Side-chain swaps in a minibinder against an Enterococcus DUF5626 family protein

Target, a DUF5626 family protein from Enterococcus: MKKLFGIVLFLFCFTSNITGHASVLTETDYFLEQSEPIMSKYIDEDGDEVTTTIERLPSFSRIAKGTYKISKEKSGAWRVSFHVSINSSKQITGTSNMSVKALSGSITSTSLTSNKTSATCKFTRKVGTISSTANVTATIKNGKLVTN

Starting minibinder: NNESEEERLARIFERLIRLLRALKQIINQGGSRAEFESAAREFQEVIRENPDFSQLETVLDKAERKFEAALRAQ

Nothing was measured in a lab; structures and outcomes alike were computer predictions.

1. With L9W in helix 1 and D52E in a loop, the mutant was predicted to outperform the starting design, the first reference. Binder W9 grazed target V8 where L9 had grazed F10, and E52 lost the faint contact D52 had made with target F12. The pose shifted, but these marginal contacts did not explain the gain. Both swaps were kept.

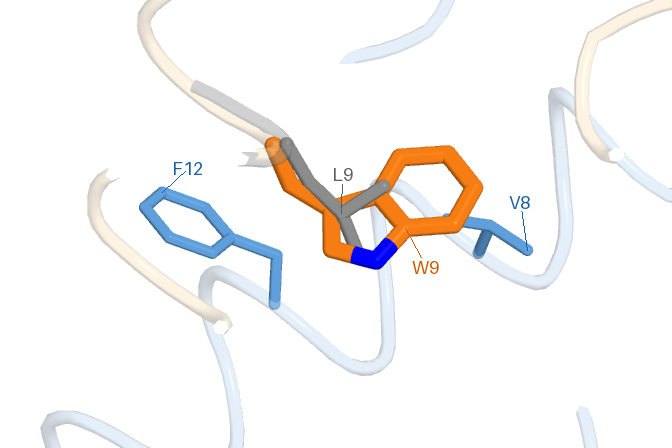
L9W near target V8 and F12, with the old binder overlaid on the new pose, the old side chain gray, the new one orange and target residues blue. In every panel, a dashed line is a polar contact in that particular model; some don't hold up in repeat predictions, and the text doesn't count them.

2. The E6R and K24R mutant, altered twice in helix 1, came out far worse in predicted binding. Previously free, binder position 6 reached target F14 and the G20 backbone, and the pose moved. R24 retained lysine's hydrogen bonds to the backbone of target D46 and G47 and its salt bridge to D48, but stopped packing against G47. Neither swap was kept.

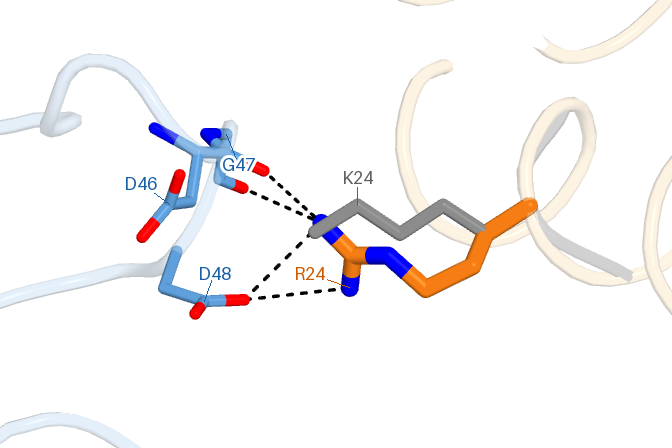
K24R beside target D46, G47 and D48, with the old binder overlaid on the new pose.

3. Following K24R and the helix 3 swap V59A, predicted binding fell far below the reference, which stayed. The mutant could not be placed reliably. Alanine may have lost valine's contact with target E45, though K24R, common to both large losses, was also suspect.

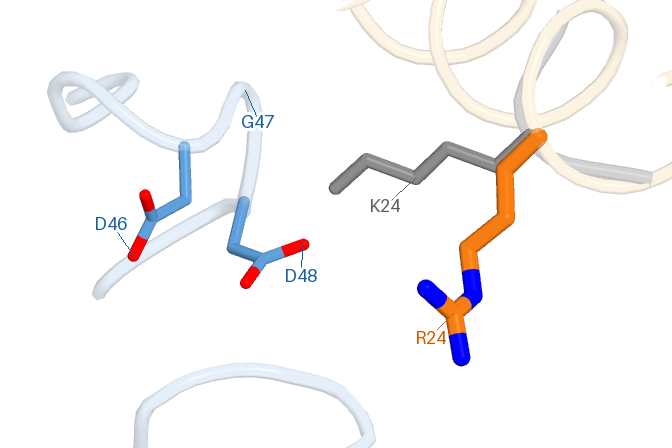
K24R overlaid on the reference pose, beside target D46, G47 and D48.

4. Next came F13H in helix 1 and Q55H in helix 3, predicted to bind about as tightly as the reference. Like phenylalanine, H13 lay against target K41, Y42 and I43, suggesting that another flat ring could serve. It hydrogen-bonded to target E49, while binder R21 lost its salt bridge there. Formerly free, position 55 brushed target I7. The reference stood.

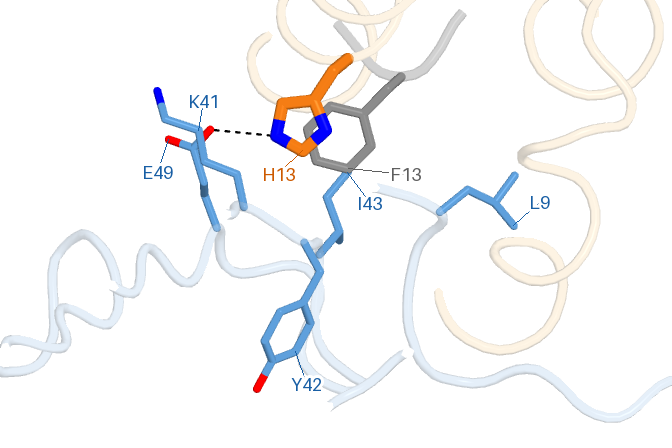
F13H with target L9, K41, Y42, I43 and E49.

5. I17L in helix 1 and L56Y in helix 3 improved predicted binding. L17 touched target I43 and E49, as isoleucine had. Y56 preserved leucine's packing against target I43 and added a hydrogen bond to its backbone. Combining a hydrophobic ring with a hydroxyl plausibly suited this strand, although the swaps were not tested separately. Both entered the reference.

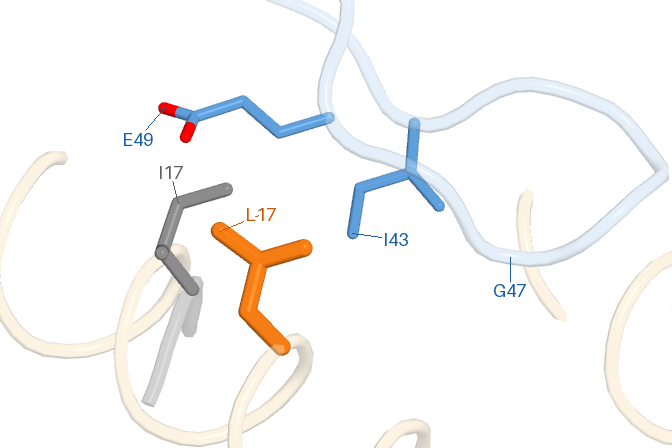
I17L with target I43, G47 and E49.

6. I judged F13S, E14D, L16A and K62V a heavy loss for predicted binding, and all were dropped. No dependable pose emerged. Serine removed the ring covering target K41 to I43, alanine shortened a side chain grazing I43, and valine could not replace lysine's salt bridges from helix 3 to target E45 and D46. Binder position 14, previously near target E49, stayed negative. The blame could not be apportioned.

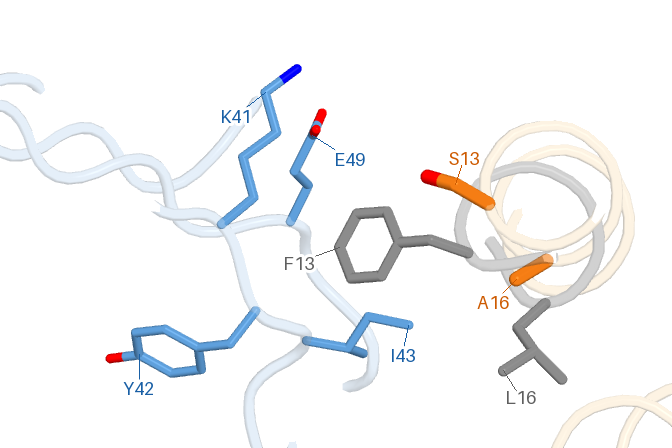
F13S and L16A overlaid on the reference pose, with target K41, Y42, I43 and E49.

7. With E6A and Q55H, the mutant was expected to roughly match the reference. A6 gave up glutamate's slight contacts with target I7 and L11, while H55 newly brushed target V8. Binder K24 also lost its hydrogen bond to target D46 and its packing against G47, without evident net cost. Neither swap was adopted here.

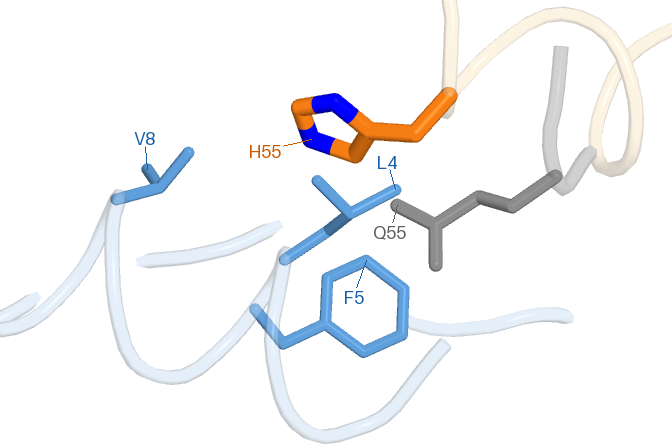
Q55H with target L4, F5 and V8.

8. The F13W and L17Q mutant bound far worse in prediction and was discarded. It had no trustworthy pose. Binder F13 and L17 had both rested against target I43 and E49, so the larger tryptophan may have crowded that patch, or polar glutamine may have covered I43 poorly.

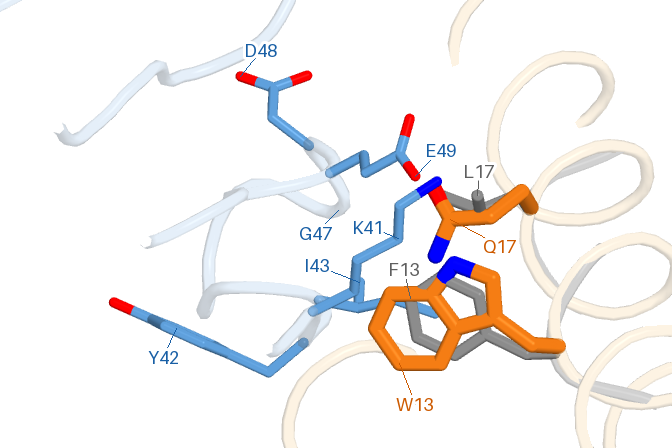
F13W and L17Q overlaid on the reference pose, with target K41 to I43 and G47 to E49.

9. Following K24P and Y56F, predicted binding dropped steeply, and the reference remained. The mutant's placement was uncertain. Proline removed the charge that had paired with target D48 and probably distorted helix 1, while phenylalanine lacked the hydroxyl for bonding to the target's I43 backbone. Either could have contributed.

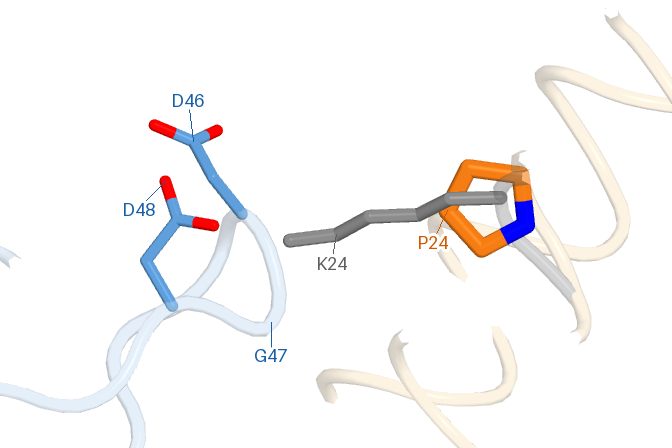
K24P overlaid on the reference pose, beside target D46, G47 and D48.

10. F13Y and E52L were evaluated next and gave a looser predicted binder, which was not kept. Y13 hydrogen-bonded to target E49 and still touched I43, but lost phenylalanine's packing against K41 and Y42 as the pose shifted. Binder position 52 had no steady contact before or after, so the added hydroxyl seemed the likelier cause.

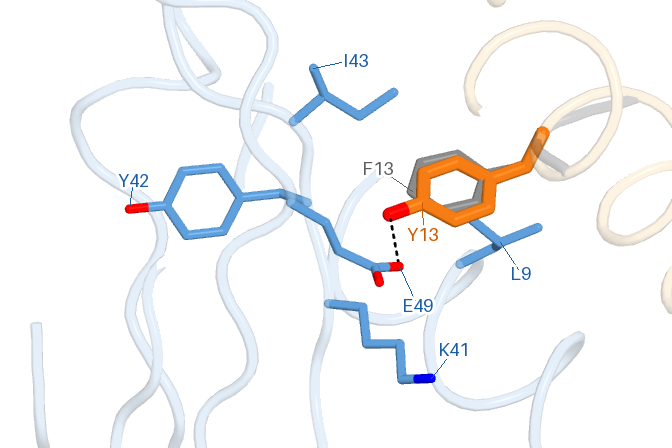
F13Y with target L9, K41, Y42, I43 and E49, the old binder overlaid on the new pose.

11. L20H and Y56A greatly weakened predicted binding and were rejected. No reliable complex formed. Binder L20, in helix 1, had nestled against target I43 and G47, and Y56 had also held I43. A more polar histidine and a tiny alanine probably left that hydrophobic side chain poorly covered.

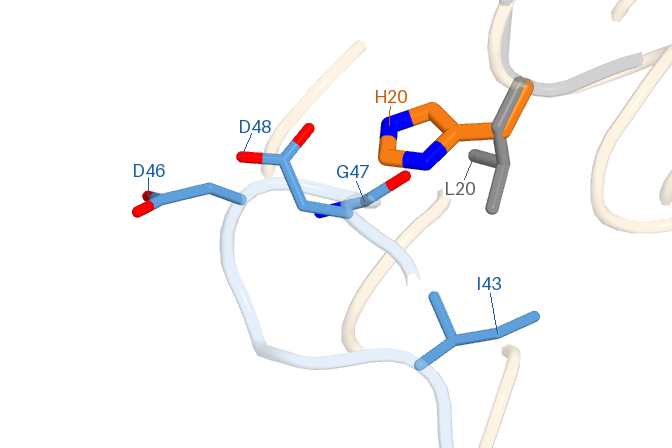
L20H overlaid on the reference pose, with target I43, D46, G47 and D48.

12. I counted F13Q and E52D as a large setback for predicted binding, so the reference held. The mutant found no convincing pose. E52D merely restored the starting loop residue, which pointed to the loss of the binder's F13 ring against target K41, Y42 and I43 as the probable cause.

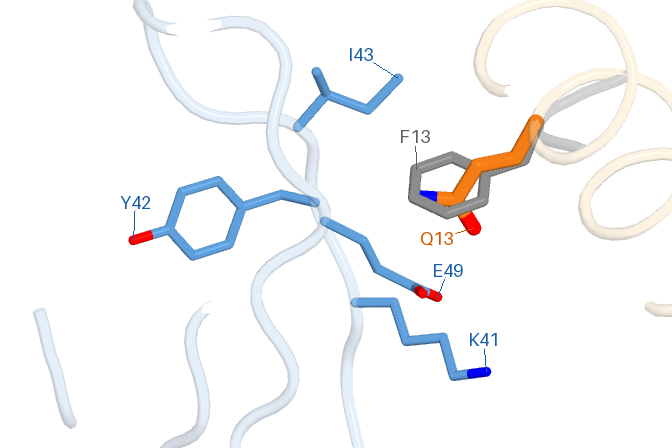
F13Q overlaid on the reference pose, with target K41, Y42, I43 and E49.

13. Against L17P and Y56L, the reference remained by far the better predicted binder. The mutant could not be positioned with confidence. Both original side chains had touched target I43, but earlier designs had tolerated L56, so proline disrupting helix 1 was the stronger suspect.

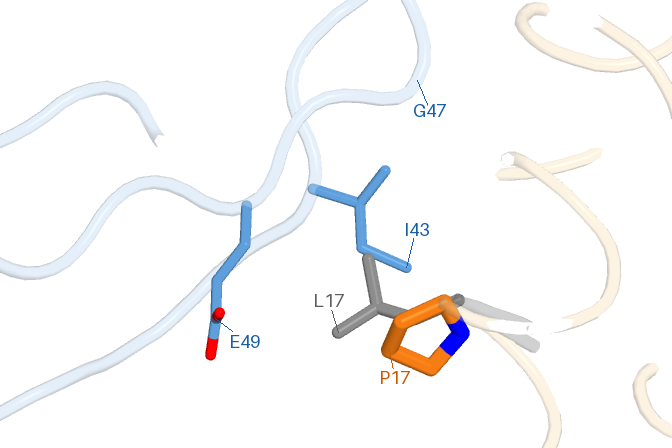
L17P overlaid on the reference pose, with target I43, G47 and E49.

14. The W9L, L17I, Q25D and Y56L mutant was modelled to bind worse and was set aside. Binder position 9 exchanged a glancing contact with target K41 for one with A22, I17 kept leucine's partners, and position 25 in helix 1 stayed uninvolved. L56 still touched target I43 but lacked the backbone hydrogen bond, again suggesting, without isolating, a benefit from tyrosine.

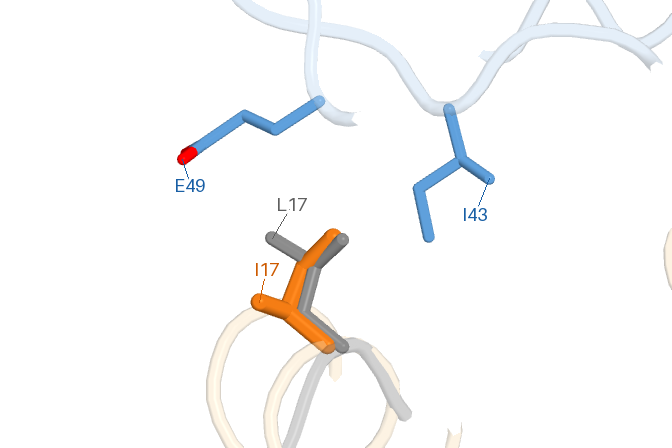
L17I beside target I43 and E49, with the old binder overlaid on the new pose.

15. Following E6A, Q55H, D61Q and A63F, the target was predicted to be bound better than by the reference. In helix 3, F63 settled against target D46 and G47, where alanine had made no lasting contact. Binder A6, H55 and Q61 had no steady partners. Glycine leaves its backbone accessible to a flat ring, so F63 was the likeliest contributor, though never tested alone. All four swaps were kept.

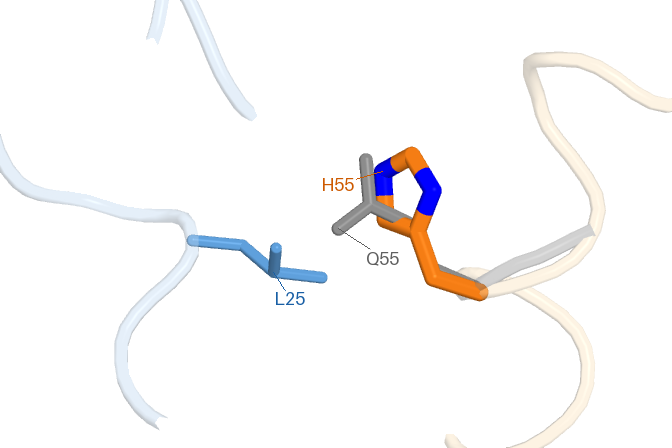
Q55H near target L25, with the old binder overlaid on the new pose.

16. E5M and A6Q, early in helix 1, produced a mutant with about the reference's predicted affinity. Neither position held a steady target contact before or after, consistent with their having little effect. The reference was unchanged.

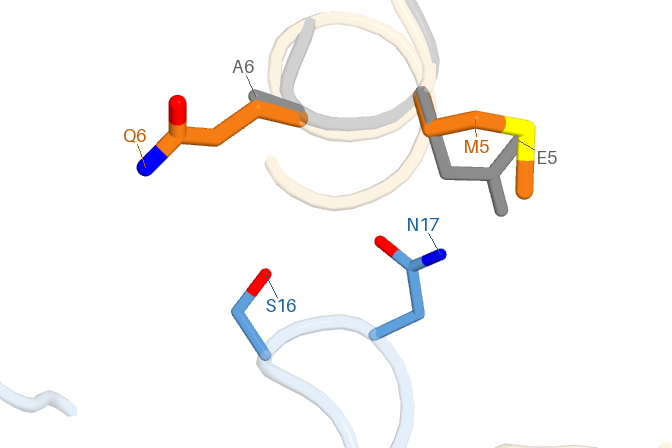
A6Q and E5M near target S16 and N17, with the old binder overlaid on the new pose.

The best design was mutant 15, carrying E6A, L9W, I17L, D52E, Q55H, L56Y, D61Q and A63F. Its interface was modelled with confidence, and its predicted binding was far better than the starting design's.

Final sequence: NNESEAERWARIFERLLRLLRALKQIINQGGSRAEFESAAREFQEVIRENPEFSHYETVLQKFERKFEAALRAQ

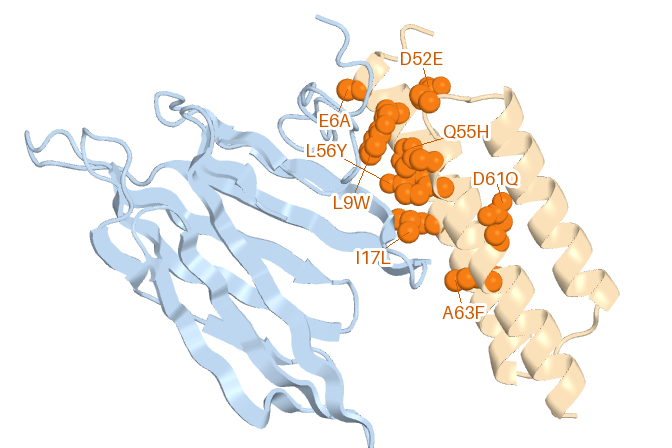
The whole final complex, with the target pale blue, the binder pale orange and side chains that differ from the start as orange spheres.

The predictions favored a binder that covered the target's strands and loop from K41 to E49, centered on I43. On the binder, this meant a modestly sized ring at 13 (phenylalanine, with histidine apparently tolerated), leucines at 17 and 20, and a tyrosine at 56 that both packed against target I43 and hydrogen-bonded to its backbone. Around the acidic loop, the favored design paired binder K24 and K62 with target D48 and D46, respectively, and laid F63 against target D46 and G47.

The predictions disfavored mutants with prolines in helix 1, polar residues at 17 or 20, arginine at 24, or no tyrosine at 56, as well as those with serine, glutamine, tryptophan or, less severely, tyrosine at 13. Because every mutant combined swaps, each single-position preference remained an inference.